The binder covers a mostly polar surface of a DsrE/DsrF-like family protein from Nanoarchaeota, where a helical stretch lies beside loops rich in charged side chains. The target sequence, which may be a single domain of that protein, is: MAKYVILFTKEDKNSLEKVIEFSKALKSSGAEDVKLCFTLEGIKMLDKRNEEYKLIISRHLQDLNKLNIKVNSCKDCSLKYNIDEENIIYKDEIFSFEVLNKLVDQGYHIITF

The binder is an antibody Fv with heavy (HC) and light (LC) chains, each numbered sequentially, and it starts as: VH: QVQLKESGPGLVAPSQSLSITCTVSGFSLSSYAINWVRQPPGKGLEWLGMIYSDGRTYYNSALKSRLSISKDNSKSQVFLKMNSLHTDDTARYYCARDGNNGLKYWGQGTTLTVSS VL: DIQMTQSPASLSASVGETVTITCRASGNPFMFVAWYQQKQGKSPQLLVYYAFRLADGVPSRFSGSGSGTQYSLKINSLQPEDFGSYYCQHSLTHPYTFGGGTKLEIK

Folding the sequences together gives this model.
């Protein structure tokens, strides 16, 4: 079964809910694993100082947990944009490009938004 | 180390106004929101309101006509103001740093007594 | 506004027992639920956030659970230091209301 790592790389408010729904749809349709990773400028959408991002993401957290879709945040990216750990809306795991290389070695397909 | 400390007048007459100051250290008010919470003697916690890093404020629906929260980032201070005090406003008043990890950092609180 | 209805209001239990405190939300807080312990004369202390995650330093005998509008705090193997008051809170939308509290007394 296919495994996916979804990279959300740009701050794109209009796509946020759509990318989350895309992740859920892949997993519900039989994907073995789906990781949703906020990296590069996309990390800004995990900043709780924007309440709209918090509200959008919060509606999906229970479904993401139920589907075992791990939310990943890029620590180096969050530091670059002054997003302290306590301002991250939600994460399950830390993402890095080292982690990305390991996922590719394990047969994950990359989808970039 | 993250710290918050409330200071206020202690005793105020009914119908007067209140100002309580929360002084913070170990973090910047340009990055974090601050919540205000009170607790009447022997009673539960009541959320009063908050101020976000960008200055946006939200208030307890029942109290909003009497409450004002403001801040001075350069002084690391947040201010709670309340008008038209009642004896029911007698409580311990806390400030706490907002976070999606919950309210991990609280001040020790300051007691306000509203009495003639 | 989302209201948090906490039960029971008071609870007596013996050391070693397991207790559960419940909060019902009037609207779905989507796991943005926290639990606090308050010992007499002290500021509240965070126990649980995101409904199920333990704050740093909180003993593993504490656990949070729930979904939809029903949330619970469970204390396994109650210890003497666990007595005090417990509060739930949601933080999805303003106002960020607390439950009415539960006073836990050790027999």
């Amino acid at each position: 079964m296919a495994k996916y790592v979804i990279l959300f790389t740009k701050e794109d408010k209009n796509s946020l809910e759509k990318v989350i729904e895309f992740s859920k749809a892949l997993k519900s349709s039989g994907a073995e694993d789906v990781k949703l990773c906020f990296t590069l400028e996309g990390i800004k959408m995990l900043d709780k100082r924007n309440e709209e991002y918090k509200l959008i993401i919060s509606r999906h957290l229970q479904d993401l947990n139920k589907l075992n879709i791990k939310v990943n945040s890029c620590k180096d990216c969050s530091l670059k944009y002054n997003i302290d750990e306590e301002n991250i809306i939600y994460k399950d795991e830390i993402f890095s490009f080292e982690v990305l290389n390991k996922l590719v070695d394990q047969g994950y397909h990359i989808i970039t938004f | 180390q993250v710290q918050l400390k409330e200071s206020g007048p202690g005793l105020v007459a009914p119908s007067q106004s209140l100002s309580i100051t929360c002084t913070v250290s170990g973090f910047s008010l340009s990055s974090y929101a601050i919540n205000w919470v009170r607790q009447p003697p022997g009673k539960g916690l009541e959320w009063l309101g908050m101020i976000y890093s960008d200055g946006r404020t939200y208030y307890n629906s029942a109290l909003k006509s009497r409450l004002s929260i403001s801040k001075d980032n350069s002084k690391s201070q947040v201010f709670l103001k309340m008008n038209s005090l009642h004896t029911d406003d007698t409580a311990r008043y806390y400030c706490a740093r907002d976070g999606n990890n919950g309210l991990k950092y609280w001040g020790q609180g300051t007691t306000l007594t509203v009495s003639s | 506004d989302i209201q948090m209805t906490q039960s029971p209001a008071s609870l007596s239990a013996s050391v070693g027992e397991t207790v559960t405190i419940t909060c019902r939300a009037s609207g779905n807080p989507f796991m943005f639920v926290a639990w606090y312990q308050q010992k007499q004369g002290k500021s509240p202390q965070l126990l649980v956030y995101y409904a199920f995650r333990l704050a740093d330093g909180v003993p593993s005998r504490f656990s949070g659970s729930g979904s939809g509008t029903q949330y619970s705090l469970k204390i396994n193997s109650l210890q003497p230091e666990d007595f005090g008051s417990y509060y739930c809170q949601h933080s999805l939308t303003h106002p960020y209301t607390f439950g009415g509290g539960t006073k836990l007394e050790i027999k």

All structures and binding effects described here are computed, not measured. Residues without an HC or LC label belong to the target.

At the outset, the light chain lies along the helical residues from Glu51 to Gln62 and reaches the loop at Tyr90, Lys91 and Asp92. The heavy chain meets Lys48, Glu51 and the loop from Asp84 to Ile89.

The first step combines LC Phe32Ala in CDR-L1 with LC Arg53Asp in CDR-L2, and predicted binding is far weaker. LC Phe32 rests against Lys54, Ser58 and Leu61, while LC Arg53 hydrogen-bonds to Tyr90 and the Lys91 backbone and forms a salt bridge with Asp92. The variant has no reliable pose, but losing the ring and placing an acid near Asp92 could each be costly.

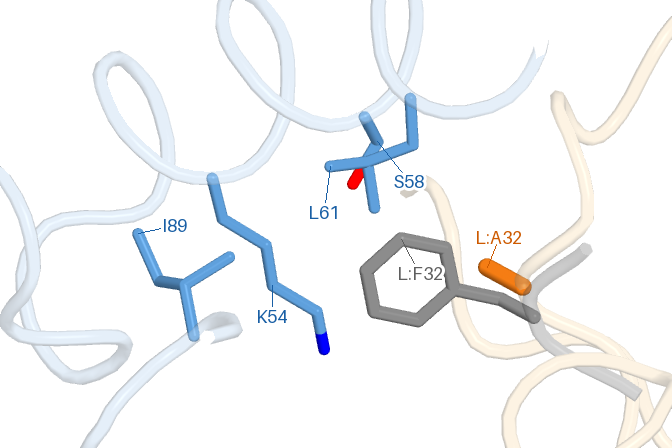
LC Phe32Ala beside Lys54, Ser58, Leu61 and Ile89, with the old side chain in gray, the new one in orange and target residues in blue. Dashes in these pictures mark polar contacts in a single prediction; a bond that most other predictions lack is treated as absent in the text.

HC Asn100Gly in CDR-H3, together with LC Phe30Ile in CDR-L1, is predicted to weaken binding greatly. In the starting design, HC Asn100 lies against Ile89, and LC Phe30 against Ser58 and Arg59. Glycine removes a side chain and may loosen the loop, although without a dependable model neither edit can be singled out.

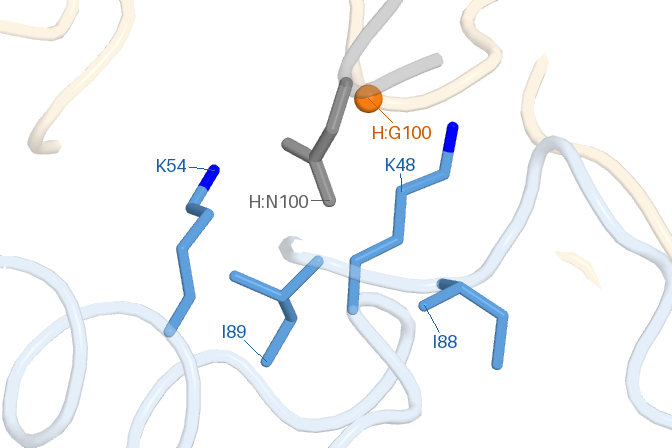
HC Asn100Gly with Lys48, Lys54, Ile88 and Ile89.

With HC Ser53Asn in CDR-H2 and LC Phe30Glu, predicted affinity is higher. HC Asn53 only grazes Arg49, as the serine did. LC Glu30 keeps the contact with Ser58 but no longer packs against Arg59, and LC His94 gains packing on Glu51. An acid may suit the positive charge near Arg59, though no salt bridge appears and the contacts leave the gain largely unexplained. Both edits are carried forward.

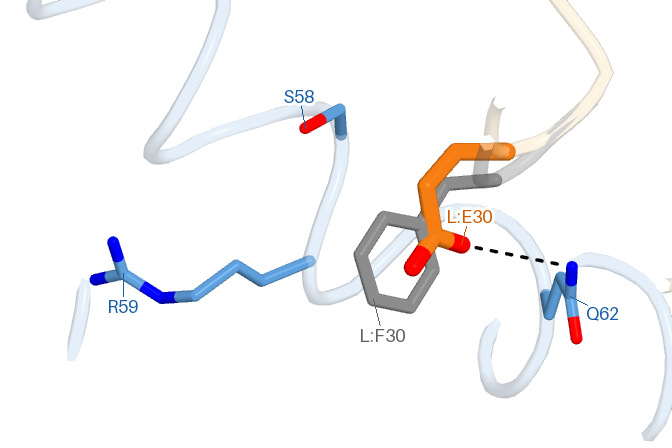
LC Phe30Glu with Ser58, Arg59 and Gln62.

The next step, HC Gly99Lys in CDR-H3 with LC His94Phe in CDR-L3, outperforms the best design so far in silico. LC Phe94 gives up the histidine's hydrogen bond to Glu51 but still packs there. HC Lys99 finds no lasting partner, where glycine had brushed Lys48 and Glu86.

The benefit may lie around Arg49, which gains packing from HC Tyr52, a hydrogen bond from HC Asn53 and a salt bridge from HC Asp54. Meanwhile, HC Tyr32 loses its packing on Asp84, and HC Arg97 and HC Asn100 lose their bonds to Glu86. Both edits are kept.

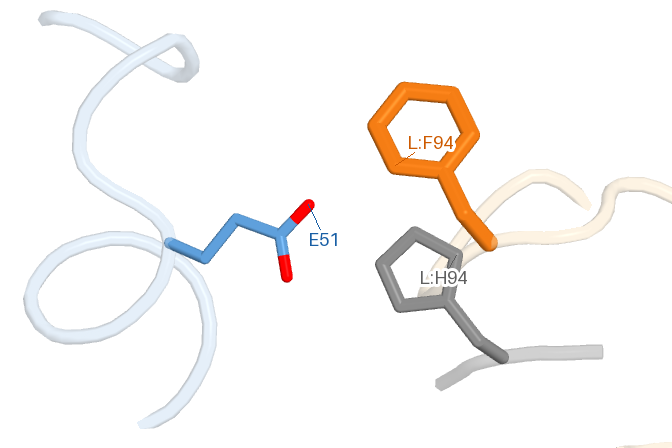
LC His94Phe next to Glu51.

HC Ala33Tyr in CDR-H1 and LC Met31Ile in CDR-L1 are together predicted to strengthen binding greatly. The alanine offered a backbone hydrogen bond to Glu86, whereas the tyrosine packs against Lys48, Arg49 and Asn87. A broad ring suits the long aliphatic stems of lysine and arginine. LC Ile31 retains the methionine's contacts with Leu61 and Gln62 and adds Tyr90.

Nearby, HC Ser31 hydrogen-bonds to Asn87 and HC Tyr32 shifts from Glu86 to Asp84, while HC Asn101 loses a hydrogen bond to Lys48. Fuller packing by both chains plausibly explains the gain, and the pair joins the best design so far.

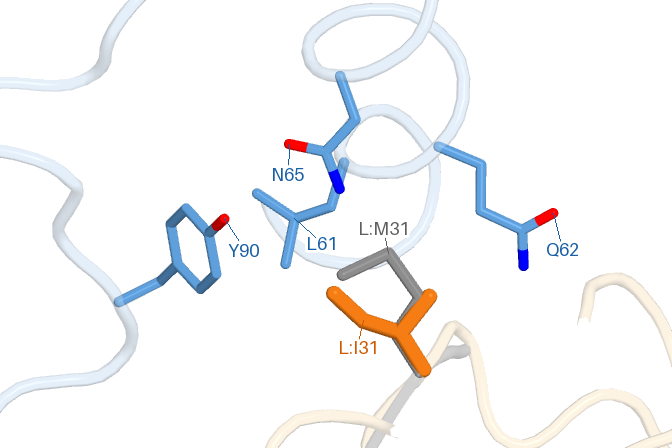
LC Met31Ile among Leu61, Gln62, Asn65 and Tyr90.

Pairing HC Tyr33Val with LC Arg53Tyr is predicted to destabilize the complex severely. No trustworthy pose emerges. Valine is probably too short to span Lys48, Arg49 and Asn87, and tyrosine lacks the charge with which LC Arg53 engages Asp92.

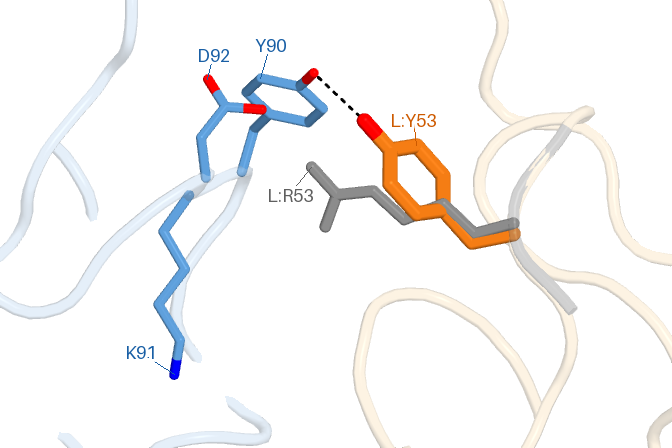
LC Arg53Tyr with Tyr90, Lys91 and Asp92.

For HC Arg56Tyr in CDR-H2 with LC Phe32Leu, predicted affinity is much lower. HC Arg56 hydrogen-bonds to the Arg49 backbone despite the like charges of the two residues. Tyrosine would relieve that repulsion but might forfeit the bond, and leucine may fit the helical surface less well than the flat ring. The variant's placement is too uncertain to check either idea.

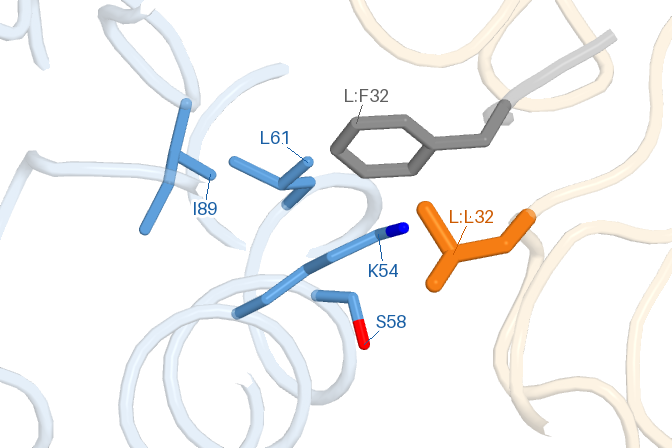
LC Phe32Leu with Lys54, Ser58, Leu61 and Ile89.

LC Glu30Tyr with LC Phe32Met leaves predicted binding about the same. The tyrosine covers Ser58 and Arg59, as the glutamate does, and extends to Leu55. The methionine only skims the residues that the phenylalanine packed against, along with Ile89. HC Lys99 gains a salt bridge to Glu86 and LC Tyr96 a hydrogen bond to Lys54, while LC Ile31 loses Gln62 and LC Leu92 loses its bond to Lys54. Gains and losses may cancel, and neither edit is retained.

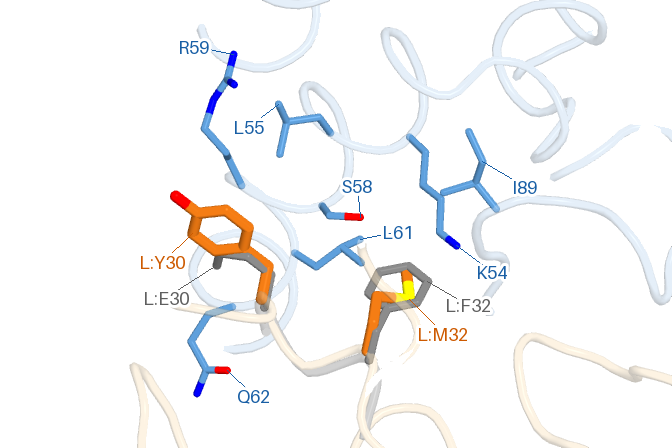
LC Glu30Tyr and LC Phe32Met along Lys54, Leu55, Ser58, Arg59 and Leu61.

A step within CDR-H3, HC Asp98Asn with HC Asn101Gln, underperforms by a wide margin in silico. Neutralizing HC Asp98 removes its salt bridge with Lys48. The longer glutamine loses the hydrogen bonds that HC Asn101 makes to the backbone of Ile88 and Ile89, and HC Ser31 and HC Tyr32 release Asn87 and Asp84. These conservative edits suggest that charge and reach matter closely here.

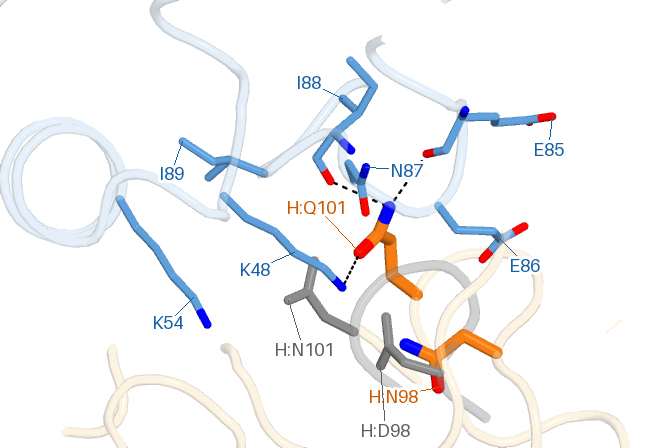
HC Asn101Gln and HC Asp98Asn near Lys48, Glu86, Ile88 and Ile89.

Predicted binding is far weaker with HC Arg56Thr and HC Asn101Asp. Both original side chains hydrogen-bond to the target backbone, at Arg49 and at Ile88 and Ile89 respectively. Threonine has much less reach than arginine, and aspartate matches asparagine in size but cannot donate a side-chain hydrogen bond. These remain inferences, since the variant cannot be placed with confidence.

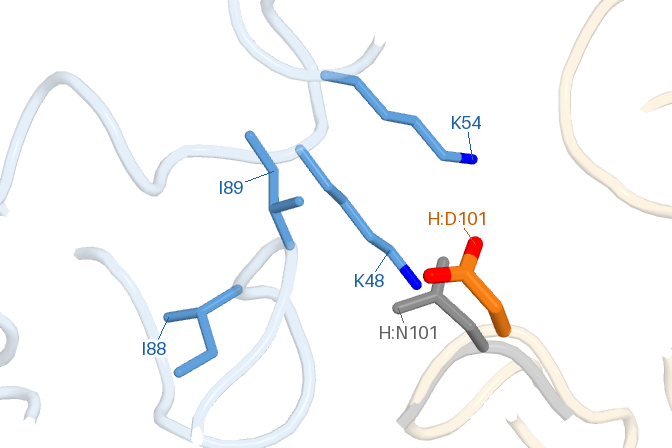
HC Asn101Asp, overlaid on the earlier design's pose, with Lys48, Lys54, Ile88 and Ile89.

HC Tyr105Asn in CDR-H3 plus LC Phe32Ile is predicted to weaken binding sharply. Neither residue at HC position 105 holds a steady contact with the target. LC Ile32 packs only on Ser58, giving up Lys54 and Leu61, and the heavy chain loses bonds to Asp84 and Glu86. New contacts, including LC Phe52 on Asn65, do not appear to compensate. Reduced packing is a plausible cause, but the HC edit could also act indirectly on loop shape.

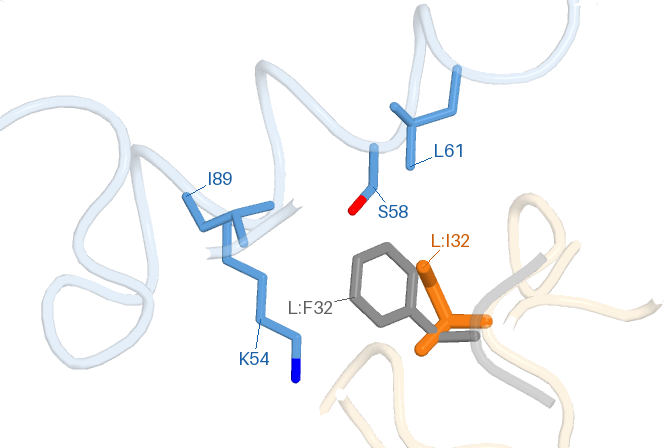
LC Phe32Ile with Lys54, Ser58, Leu61 and Ile89.

With HC Tyr32Met in CDR-H1 and HC Arg97Lys in CDR-H3, predicted affinity is essentially unchanged. Lysine preserves the salt bridge to Glu86, while methionine abandons the tyrosine's hydrogen bond and packing at Asp84. That contact therefore seems dispensable, and its loss alone is unlikely to explain the declines in other steps. The best design so far stays as it is.

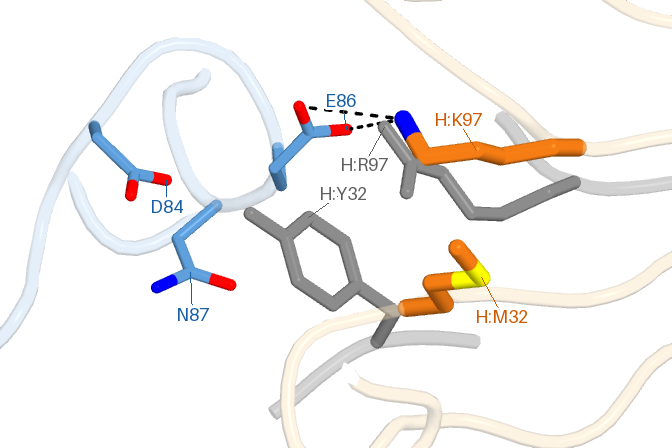
HC Tyr32Met and HC Arg97Lys with Asp84, Glu86 and Asn87.

The combination of HC Tyr33His and LC Phe32Gln is predicted to destabilize the complex greatly. Histidine still packs on Arg49 and hydrogen-bonds to Asn87, but no longer covers Lys48. Glutamine replaces the phenylalanine's packing with a hydrogen bond to Ser58. HC Asn100 and HC Asn101 also lose bonds to the backbone at Glu86 and Ile89. The new polar contacts, here and elsewhere, seem a poor exchange for what is lost.

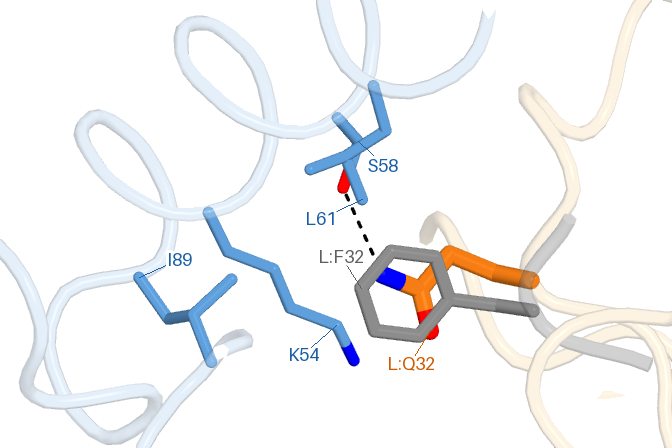
LC Phe32Gln with Lys54, Ser58, Leu61 and Ile89.

HC Tyr33Phe with HC Tyr52Ile in CDR-H2 gives much lower predicted affinity. Phenylalanine keeps the tyrosine's packing on Lys48, Arg49 and Asn87. Isoleucine, however, scarcely reaches Arg49, and HC Asn53 loses its hydrogen bond to that residue. The contacts point toward the loss of the HC Tyr52 ring, although a role for the missing HC Tyr33 hydroxyl cannot be excluded.

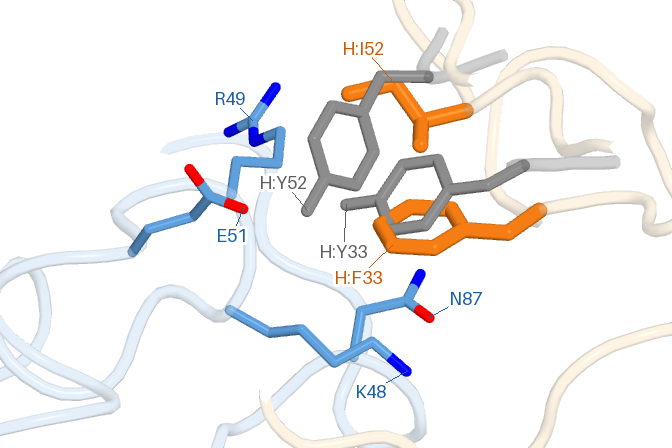
HC Tyr33Phe and HC Tyr52Ile with Lys48, Arg49, Glu51 and Asn87.

When HC Asn101Arg accompanies LC Phe32Trp, predicted binding is far weaker. Arginine makes no persistent contact, so the asparagine's bonds to the backbone of Ile88 and Ile89 disappear. Tryptophan packs on Lys54 and Ile89 and hydrogen-bonds to Ser58, but leaves Leu61. CDR-H1 also rearranges around Asp84 and Asn87. Both larger side chains may fit poorly between the helical surface and the loop.

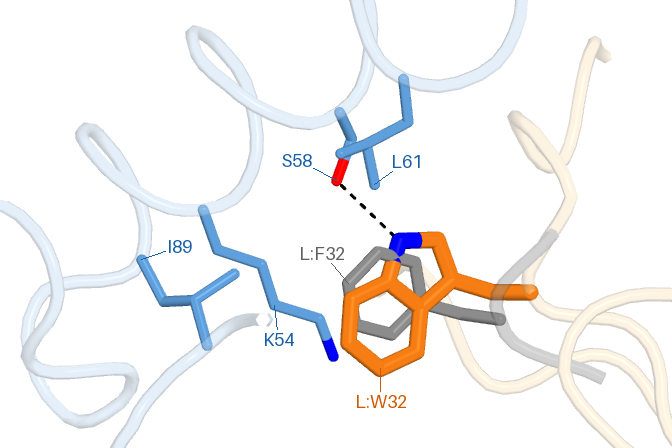
LC Phe32Trp with Lys54, Ser58, Leu61 and Ile89.

HC Asp98Asn, now paired with LC Asn28Gln in CDR-L1, underperforms heavily in silico. LC position 28 has no stable target contact before or after. HC Asn98 loses the salt bridge to Lys48 and merely brushes Glu86. HC Ser31 and HC Tyr32 again release Asn87 and Asp84, and new hydrogen bonds from HC Tyr33 to Lys48 and HC Asn53 to Asp84 do not seem to make up the difference. Both variants carrying HC Asn98 decline, which makes the lost charge the likeliest cause.

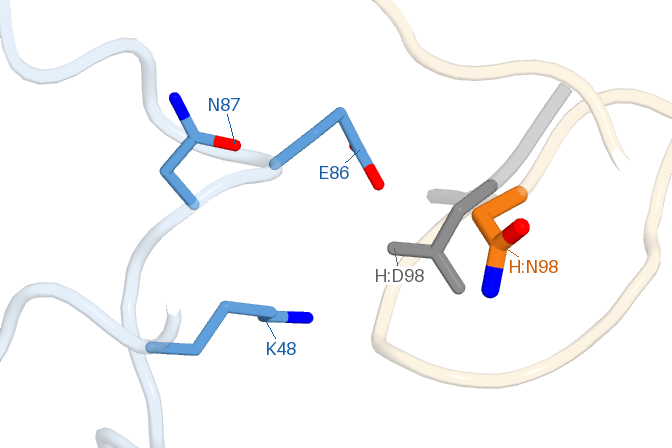
HC Asp98Asn with Lys48, Glu86 and Asn87.

The best design overall comes from the fifth step and carries HC Ala33Tyr, HC Ser53Asn, HC Gly99Lys, LC Phe30Glu, LC Met31Ile and LC His94Phe. Its interface is modelled with confidence, and its predicted binding is far stronger than that of the starting design. Its sequence is: VH: QVQLKESGPGLVAPSQSLSITCTVSGFSLSSYYINWVRQPPGKGLEWLGMIYNDGRTYYNSALKSRLSISKDNSKSQVFLKMNSLHTDDTARYYCARDKNNGLKYWGQGTTLTVSS VL: DIQMTQSPASLSASVGETVTITCRASGNPEIFVAWYQQKQGKSPQLLVYYAFRLADGVPSRFSGSGSGTQYSLKINSLQPEDFGSYYCQHSLTFPYTFGGGTKLEIK

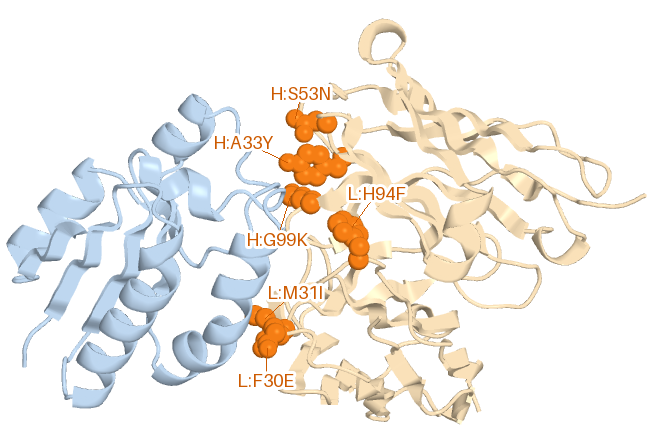
The whole final complex, with the target in pale blue, the binder in pale orange and side chains that differ from the start as orange spheres.

For this target, the predictions favor broad packing supported by well-placed polar groups, though the paired edits make each position's share an inference. Around Lys48 and Arg49, they favor tyrosines at HC 33 and 52, an acid at HC 98, and hydrogen bonds from HC Asn53 and HC Arg56. The loop from Glu86 to Asp92 is best met by a positive charge at HC 97, a short amide at HC 101 and arginine at LC 53. The helical surface suits isoleucine at LC 31 and phenylalanine at LC 32 and 94.

There appears to be latitude at HC 32, at HC 97 between arginine and lysine, and at LC 30, where tyrosine is tolerated alongside LC Met32. The predictions argue against neutralizing HC Asp98, lengthening or charging HC Asn101, replacing HC Arg56 or LC Arg53, and shrinking the tyrosines around Arg49. At LC 32, they discourage small, branched, polar or oversized substitutes for phenylalanine.